Student: The surface this nanobody covers is a helix, the loop after it and the adjoining strand of a heavy metal transport/detoxification protein from Propionibacteriaceae.

The target sequence: MKSKYVVTGMTCGHCVNHVTEEVSALPGVRKVKVKLDDGSMAITSAEPIDFDAIKAAVTEAGEDYQVQPA

The starting binder: QVQLVESGGGLVQAGGSLRLSCAASGFTSSTLNEGWYRQAPGKEREFVAAIRWKGGRTYYADSVKGRFTISRDNAKNTVYLQMNSLKPEDTAVYYCAVQEFSSYDYHLTYYYWGQGTQVTVSS

In silico complex, binder last:
Amino acid sequence: MKSKYVVTGMTCGHCVNHVTEEVSALPGVRKVKVKLDDGSMAITSAEPIDFDAIKAAVTEAGEDYQVQPA
Amino acid sequence: QVQLVESGGGLVQAGGSLRLSCAASGFTSSTLNEGWYRQAPGKEREFVAAIRWKGGRTYYADSVKGRFTISRDNAKNTVYLQMNSLKPEDTAVYYCAVQEFSSYDYHLTYYYWGQGTQVTVSS
Repeated sequence: MKSKYVVTGMTCGHCVNHVTEEVSALPGVRKVKVKLDDGSMAITSAEPIDFDAIKAAVTEAGEDYQVQPA
Repeated sequence: QVQLVESGGGLVQAGGSLRLSCAASGFTSSTLNEGWYRQAPGKEREFVAAIRWKGGRTYYADSVKGRFTISRDNAKNTVYLQMNSLKPEDTAVYYCAVQEFSSYDYHLTYYYWGQGTQVTVSS
């Protein structure tokens, strides 16, 4: 299953790595791709992941970051 | 290389408690979380609980929230699953698992699994 989001507030590759790490740690996640230039985030997972869990993971990576469904 | 050894399974009456242990070694900077999954006969393996390696945030399946608690003892490199208020539905083989980033593709994750420990809850 693949789901798409937009993450705002990231300004460097280091920021992308933090978001990738925290979202990848959510149970059931198999793949995460985050792009700095447009803020897109694609998640591949076994089951649908609750958006509140995704928000919490992104906030853990940086409290200034925000995420919305694409 | 991550190595995992589970213990603590057994037979218990409904309403009882068990504590599972997972002794782990070989962690790397790529380690994301440690956790527990279970598989009942004829069913697919399902998520039970996990603890984030960095920072210790915990995750639980809805079916076990309020009954199971995951914790880690860093001095012993051991993750525990305290299972309370056990039900016959909790009967399964419980697997310790570690999730890490792939060494080949940073965008992918891999799981390392233990051998499993049987938990049987009788009515």

Tutor: The structures and binding outcomes we discuss all come from computation, not measurement. Residues are numbered sequentially along each chain, without an antibody numbering scheme.

Student: Say we engineer N33D, Y106W and Y111F into the binder. Its Asn33 and Tyr111 hydrogen-bond to the backbone of target Ala25 and Gly28 respectively, and its Tyr106 grazes target Thr20. Gain, loss, or no real change?

Tutor: A predicted loss, so the start remains the running best. The mutant has no reliable placement on the target, leaving no contacts to show which mutation is responsible.

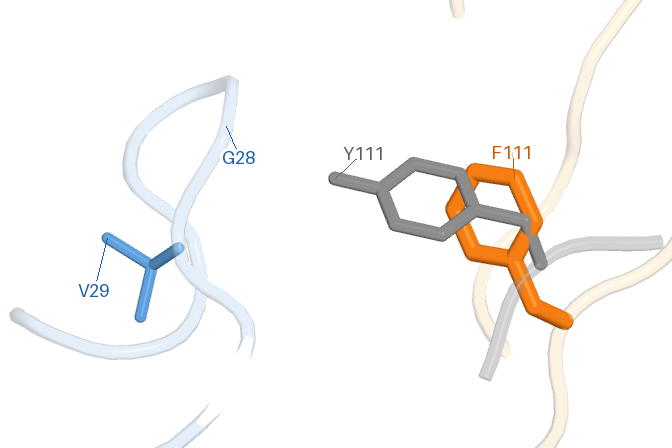
Y111F is laid onto the earlier pose near target Gly28 and Val29, with the old side chain gray, the new one orange and target residues blue. Only one of the repeated predictions is pictured each time, with dashes for its possible hydrogen bonds; a bond that most other predictions lack is treated as absent in the text.

Student: Briefly: F101L and binding? Phe101, in the binder's CDR3 loop, rests against target Glu21 and Ser24.

Tutor: It improves predicted binding and becomes the running best. Leu101 only brushes target Ser24, while binder Ala50 now meets target Pro27 and binder Thr109 meets Ser24. Perhaps the smaller side chain lets other residues settle closer.

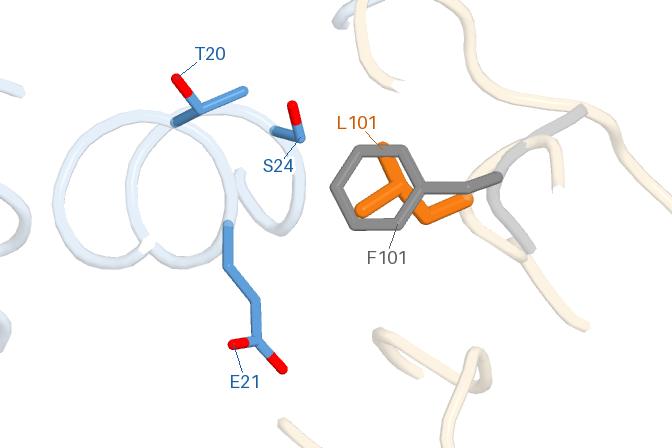
F101L is shown with target Thr20, Glu21 and Ser24.

Student: Binder Thr109 touches target Ser24, hydrogen-bonds to the Val29 backbone and pairs backbone to backbone with Arg30. Predict the effect of T109A on complex formation.

Tutor: It is predicted to be disfavoured, so threonine stays. Ala109 keeps the pairing and leans on target Arg30, and binder Tyr111 picks up a bond to the target's Val29 backbone. That apparently cannot replace threonine's hydroxyl and its fit against Ser24.

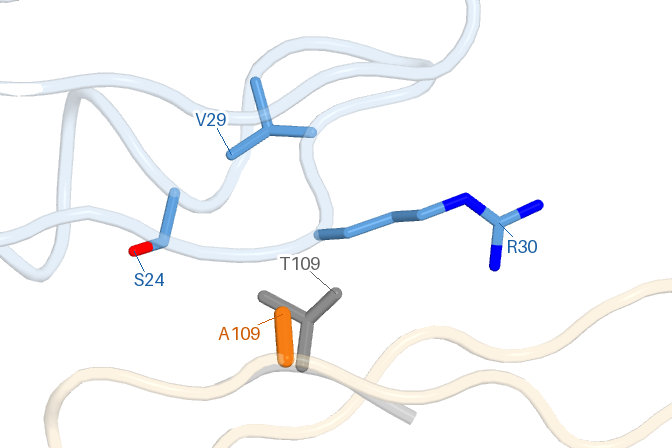
T109A is shown with target Ser24, Val29 and Arg30.

Student: Asn33, in CDR1, bonds to the backbone of target Ala25. How should N33V rank against the running best?

Tutor: Below it in the predictions, so it is dropped. No dependable pose emerges. A purely hydrophobic side chain may suit this spot beside polar backbone poorly.

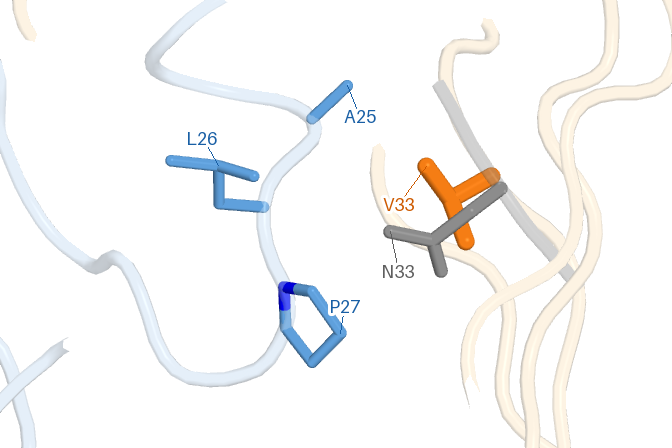
N33V is shown with target Ala25, Leu26 and Pro27.

Student: Gln99, in CDR3, hydrogen-bonds to the backbone of target Ser24 and Val29. Would Q99K outcompete the running best?

Tutor: Yes, it is predicted to, and it takes over. Lys99 keeps those bonds and adds the backbone of target Leu26. Its positive charge probably suits the carbonyl oxygens exposed where the helix ends. Binder Leu32 gains contact with target Glu21, and binder Thr109 another bond to the target's Arg30 backbone. Binder Ala50, Lys54 and Tyr111 lose their links to target Pro27, Glu21 and Gly28 respectively.

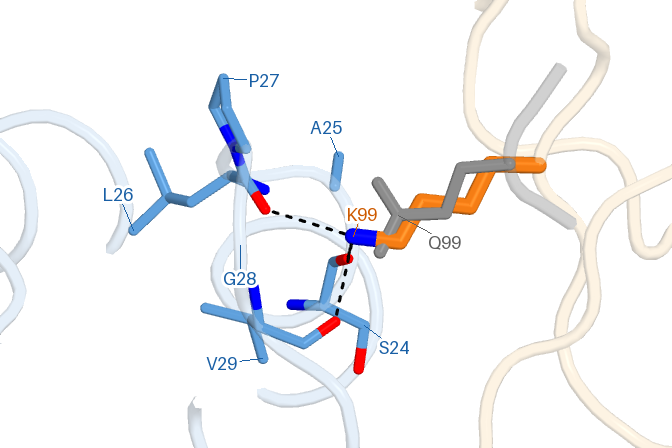
Q99K is shown with the target stretch from Ser24 to Val29.

Student: Binder Leu32 lies against target Glu21, Ser24 and Ala25, binder Asn33 bonds to Ala25, and binder Arg57 forms a salt bridge with target Glu60. Do L32F, N33M and R57L together tighten or loosen the modelled complex?

Tutor: They loosen it greatly and are discarded. Crowding at the helix and a lost charge pair are plausible causes, but the pose is too uncertain to tell.

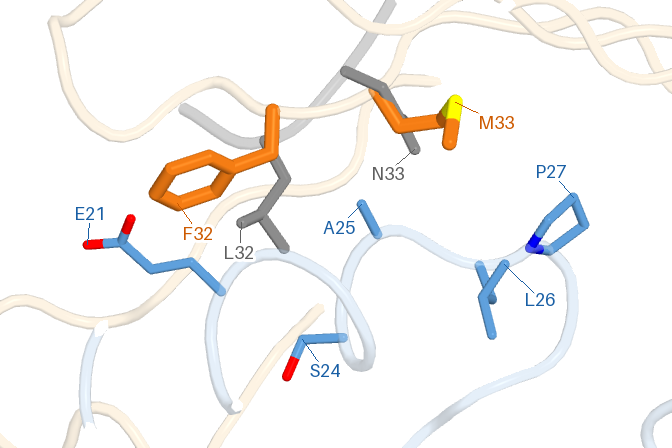
L32F and N33M are shown with target Glu21 and Ser24 through Pro27.

Student: Tyr59, in CDR2, sits against target Leu26 and Pro27. With Y59F, is there a gain, a loss, or no real change?

Tutor: No real change is predicted, so tyrosine stays. Phe59 covers the same residues, suggesting that the ring matters more than the hydroxyl.

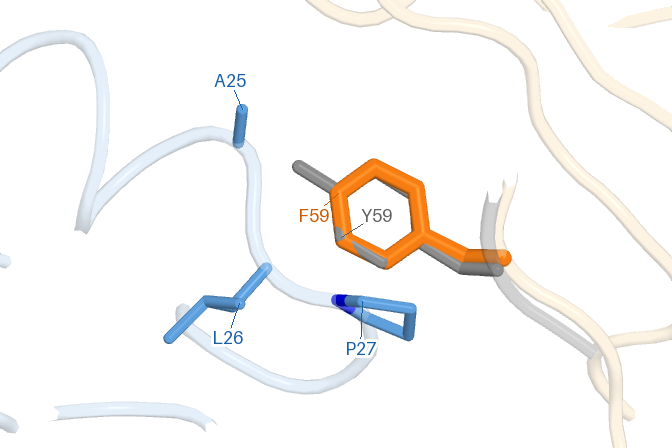
Y59F is shown with target Ala25, Leu26 and Pro27.

Student: Briefly: R52E and binding? Arg52, in CDR2, makes a salt bridge with target Glu22 and touches Ala25.

Tutor: It impairs predicted binding, and arginine stays. Glu52 still touches target Ala25 but puts a negative charge beside Glu22, probably turning attraction into repulsion.

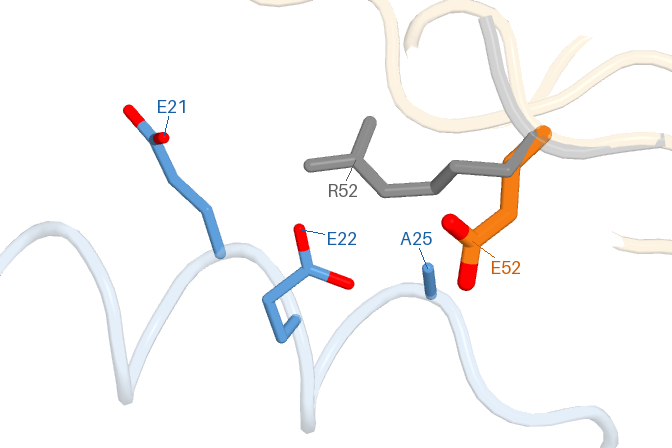
R52E is shown with target Glu21, Glu22 and Ala25.

Student: Predict complex formation with R52D, L101Y and Y106L. Binder Arg52 pairs with target Glu22, binder Leu101 skims target Glu21 and Ser24, and binder Tyr106 now rests on target Thr20 and hydrogen-bonds to Glu21.

Tutor: It is predicted to be strongly disfavoured, so none is kept. The mutant cannot be placed with confidence. Another acid facing the acidic helix is a reasonable suspect, though the other mutations may contribute.

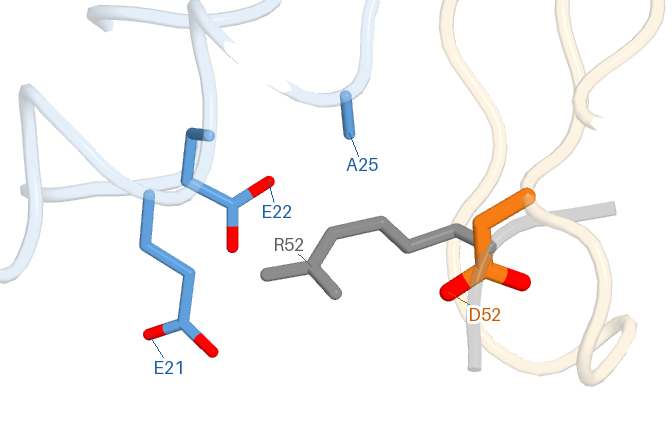
R52D is shown with target Glu21, Glu22 and Ala25.

Student: How should a mutant with L32I, N33I and L101H rank? On the target helix, binder Leu32 covers Glu21, Ser24 and Ala25, binder Asn33 bonds to Ala25, and binder Leu101 skims Glu21 and Ser24.

Tutor: Below the running best in predicted binding, so it is set aside. Ile32 and His101 no longer reach target Glu21, and Ile33 touches target Ala25 without a hydrogen bond. Their separate costs are unknown.

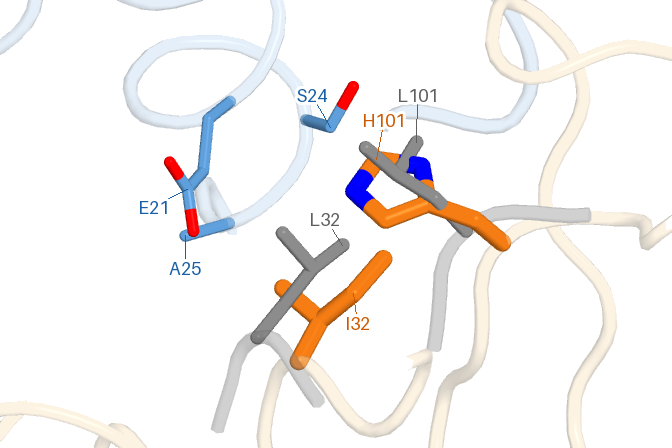
L32I and L101H are shown with target Glu21, Ser24 and Ala25.

Student: Leu108, in CDR3, lies along target Lys31. Would L108R outcompete the running best?

Tutor: Plausibly not; they are predicted to be evenly matched, and leucine stays. Arg108 brings a like charge near target Lys31 without evident penalty, perhaps because both flexible side chains can point their charges toward water.

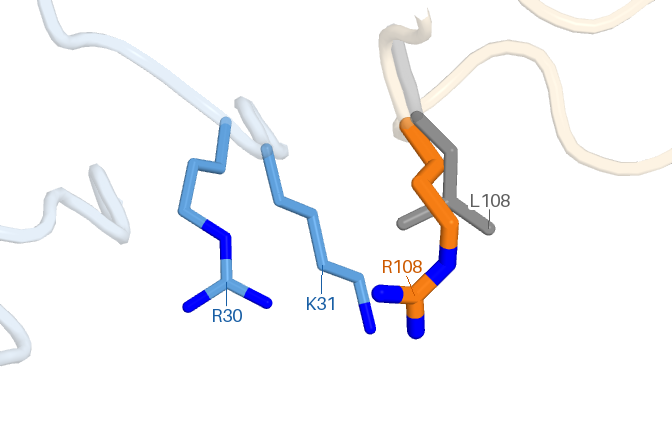
L108R is shown with target Arg30 and Lys31.

Student: Do L32P, R52S and Y59F tighten or loosen the modelled complex? Binder Leu32 covers the helix, binder Arg52 pairs with target Glu22, and binder Tyr59 covers target Leu26 and Pro27.

Tutor: They loosen it greatly and are rejected. No trustworthy pose remains. Since Y59F alone is neutral, suspicion falls on proline distorting CDR1, serine giving up the salt bridge, or both.

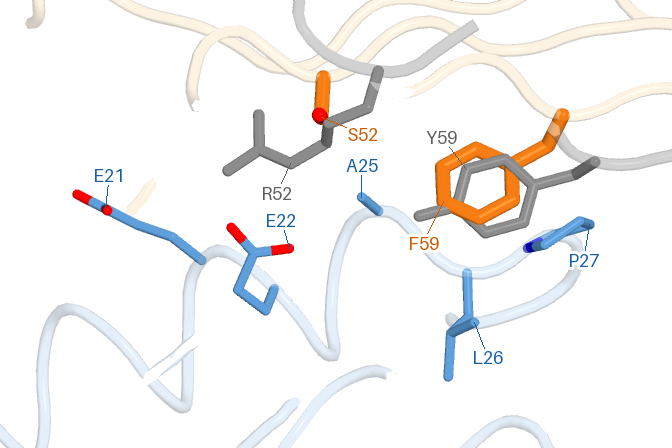
Y59F and R52S are shown with target Glu21, Glu22 and Ala25 through Pro27.

Student: Binder Thr109 now bonds to the backbone of target Val29 and Arg30 and nestles against Arg30. Say we introduce T109H. Gain, loss, or no real change?

Tutor: A predicted loss, so threonine remains. His109 touches target Ser24, Val29, Arg30 and Lys31, and bonds to Ser24 and the Arg30 backbone. However, the Val29 bond and the backbone-to-backbone pairing disappear. The larger ring probably disturbs the alignment of the chains.

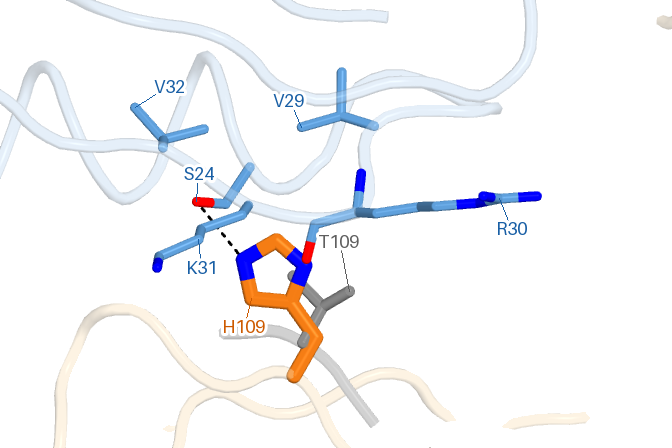
T109H is shown with target Ser24 and Val29 through Val32.

Student: Briefly: Y106R, L108W and Y111M, and binding? Binder Tyr106 engages target Thr20 and Glu21, binder Leu108 lies along target Lys31, and binder Tyr111 has no lasting contact.

Tutor: They improve predicted binding, and all join the running best. Arg106 grazes target Thr20, Trp108 lies on target Lys31, and Met111 makes no stable contact. A broad ring against lysine or positive charge near the acidic helix could help, but these contacts do not clearly explain the gain.

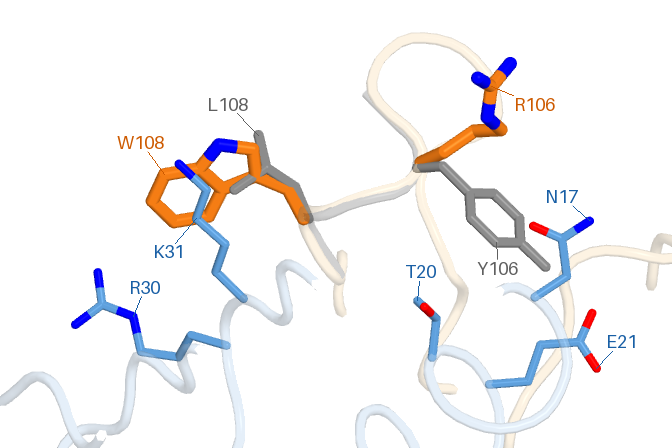
Y106R and L108W are shown with target Asn17, Thr20, Glu21, Arg30 and Lys31.

Student: Gly55, in CDR2, has no consistent target contact. What does G55S do to complex formation?

Tutor: It is predicted to leave it essentially unaffected, so glycine stays. Ser55 just reaches target Glu60, while binder Arg52 slips off target Ala25. Both changes seem minor.

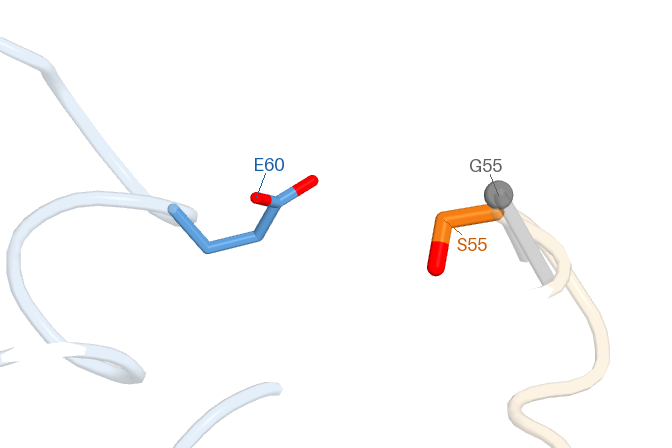
G55S is shown with target Glu60.

Student: Binder Asn33 bonds to target Ala25, binder Lys54 brushes target Glu21, and binder Trp108 lies on target Lys31. Where does a mutant with N33Q, K54Y and W108L rank?

Tutor: Far below the running best in the predictions, so it is dropped. Gln33 bonds to and touches target Ala25, and Leu108 still meets target Lys31. Tyr54 makes no lasting contact, and binder Thr109 loses touch with target Ser24. Losing a positive charge and the large ring may matter, but such modest contact changes hardly explain so large a fall.

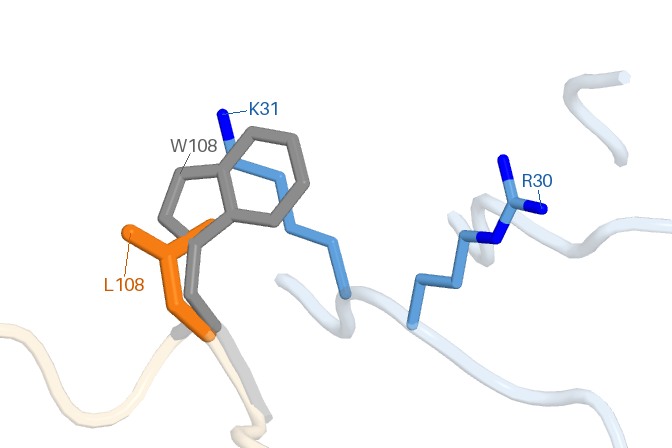
W108L is shown with target Arg30 and Lys31.

Student: Would N33T, E100R and Y110E together outcompete the running best? Binder Asn33 has its bond to target Ala25, while Glu100 and Tyr110, in CDR3, have no steady partner on the target.

Tutor: Yes, the mutant is expected to, and it becomes the running best. Thr33 rests on target Ala25 without the hydrogen bond, and Arg100 and Glu110 find no steady partner either. Binder Arg52 and Thr109 lose their packing against target Ala25 and Ser24 respectively. The contacts leave the gain unexplained, and no single mutation can take credit.

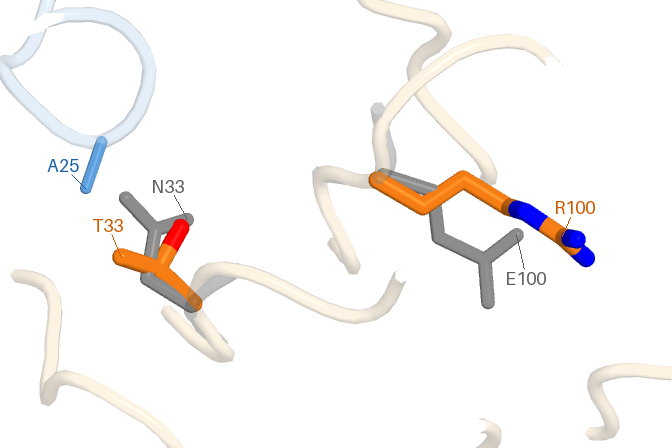
N33T and E100R are shown with target Ala25.

Student: Binder Lys99 bonds to the backbone of target Ser24, Leu26 and Val29, binder Arg106 now forms a salt bridge with target Glu21, and binder Met111 has no stable contact. Do the reversions K99Q, R106Y and M111Y tighten or loosen the modelled complex?

Tutor: They loosen it greatly, so the running best stands. Gln99 bonds only to target Ser24, Tyr106 grazes target Asn17, and Tyr111 skims target Gly28 and Val29. Binder Thr109 also stops leaning on target Arg30. The lost backbone bonds and salt bridge are likely causes, consistent with Q99K on its own.

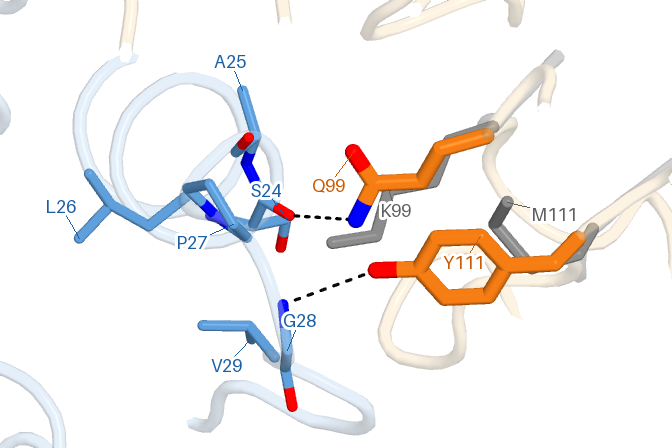
K99Q and M111Y are shown with the target stretch from Ser24 to Val29.

Student: Which design is best overall?

Tutor: The one carrying N33T, Q99K, E100R, F101L, Y106R, L108W, Y110E and Y111M. It is predicted to bind far better than the start, with moderate confidence in its modelled interface.

Its sequence: QVQLVESGGGLVQAGGSLRLSCAASGFTSSTLTEGWYRQAPGKEREFVAAIRWKGGRTYYADSVKGRFTISRDNAKNTVYLQMNSLKPEDTAVYYCAVKRLSSYDRHWTEMYWGQGTQVTVSS

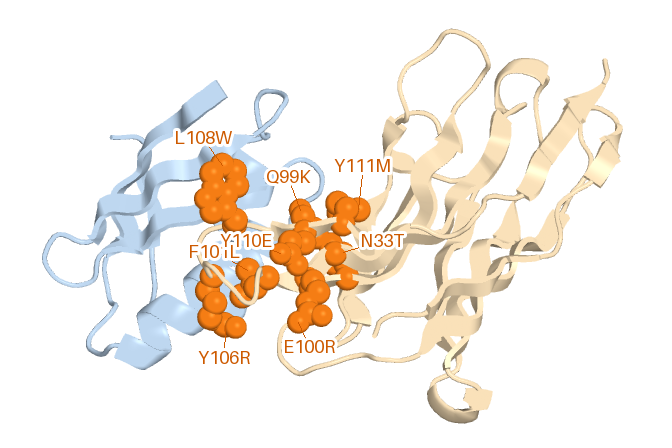
The whole final complex shows the target in pale blue, the binder in pale orange and side chains that differ from the start as orange spheres.

Student: So what does this target want from a binder?

Tutor: The predictions favour hydrogen bonds to its exposed backbone. Lysine at binder position 99 reaches the helix end and loop, while threonine at 109 fits along the strand better than alanine or histidine. Binder His107 extends the backbone pairing to target Val32.

They also favour positive charge facing target Glu21 and Glu22, supplied by binder Arg52, Lys54 and Arg106, although only position 52 is tested alone. Binder Phe47 and Tyr59 lay aromatic rings against target Pro27, with phenylalanine serving equally at 59. Leucine is preferred to phenylalanine at binder position 101. Binder Leu32 on the helix and Trp108 on target Lys31 have support only from combined mutations.

The predictions argue against an acid at binder position 52 and against disturbing the strand pairing. At binder position 33 they appear to favour a small polar side chain, asparagine or threonine, since every mutant with an acidic, longer or purely hydrophobic residue there fares worse.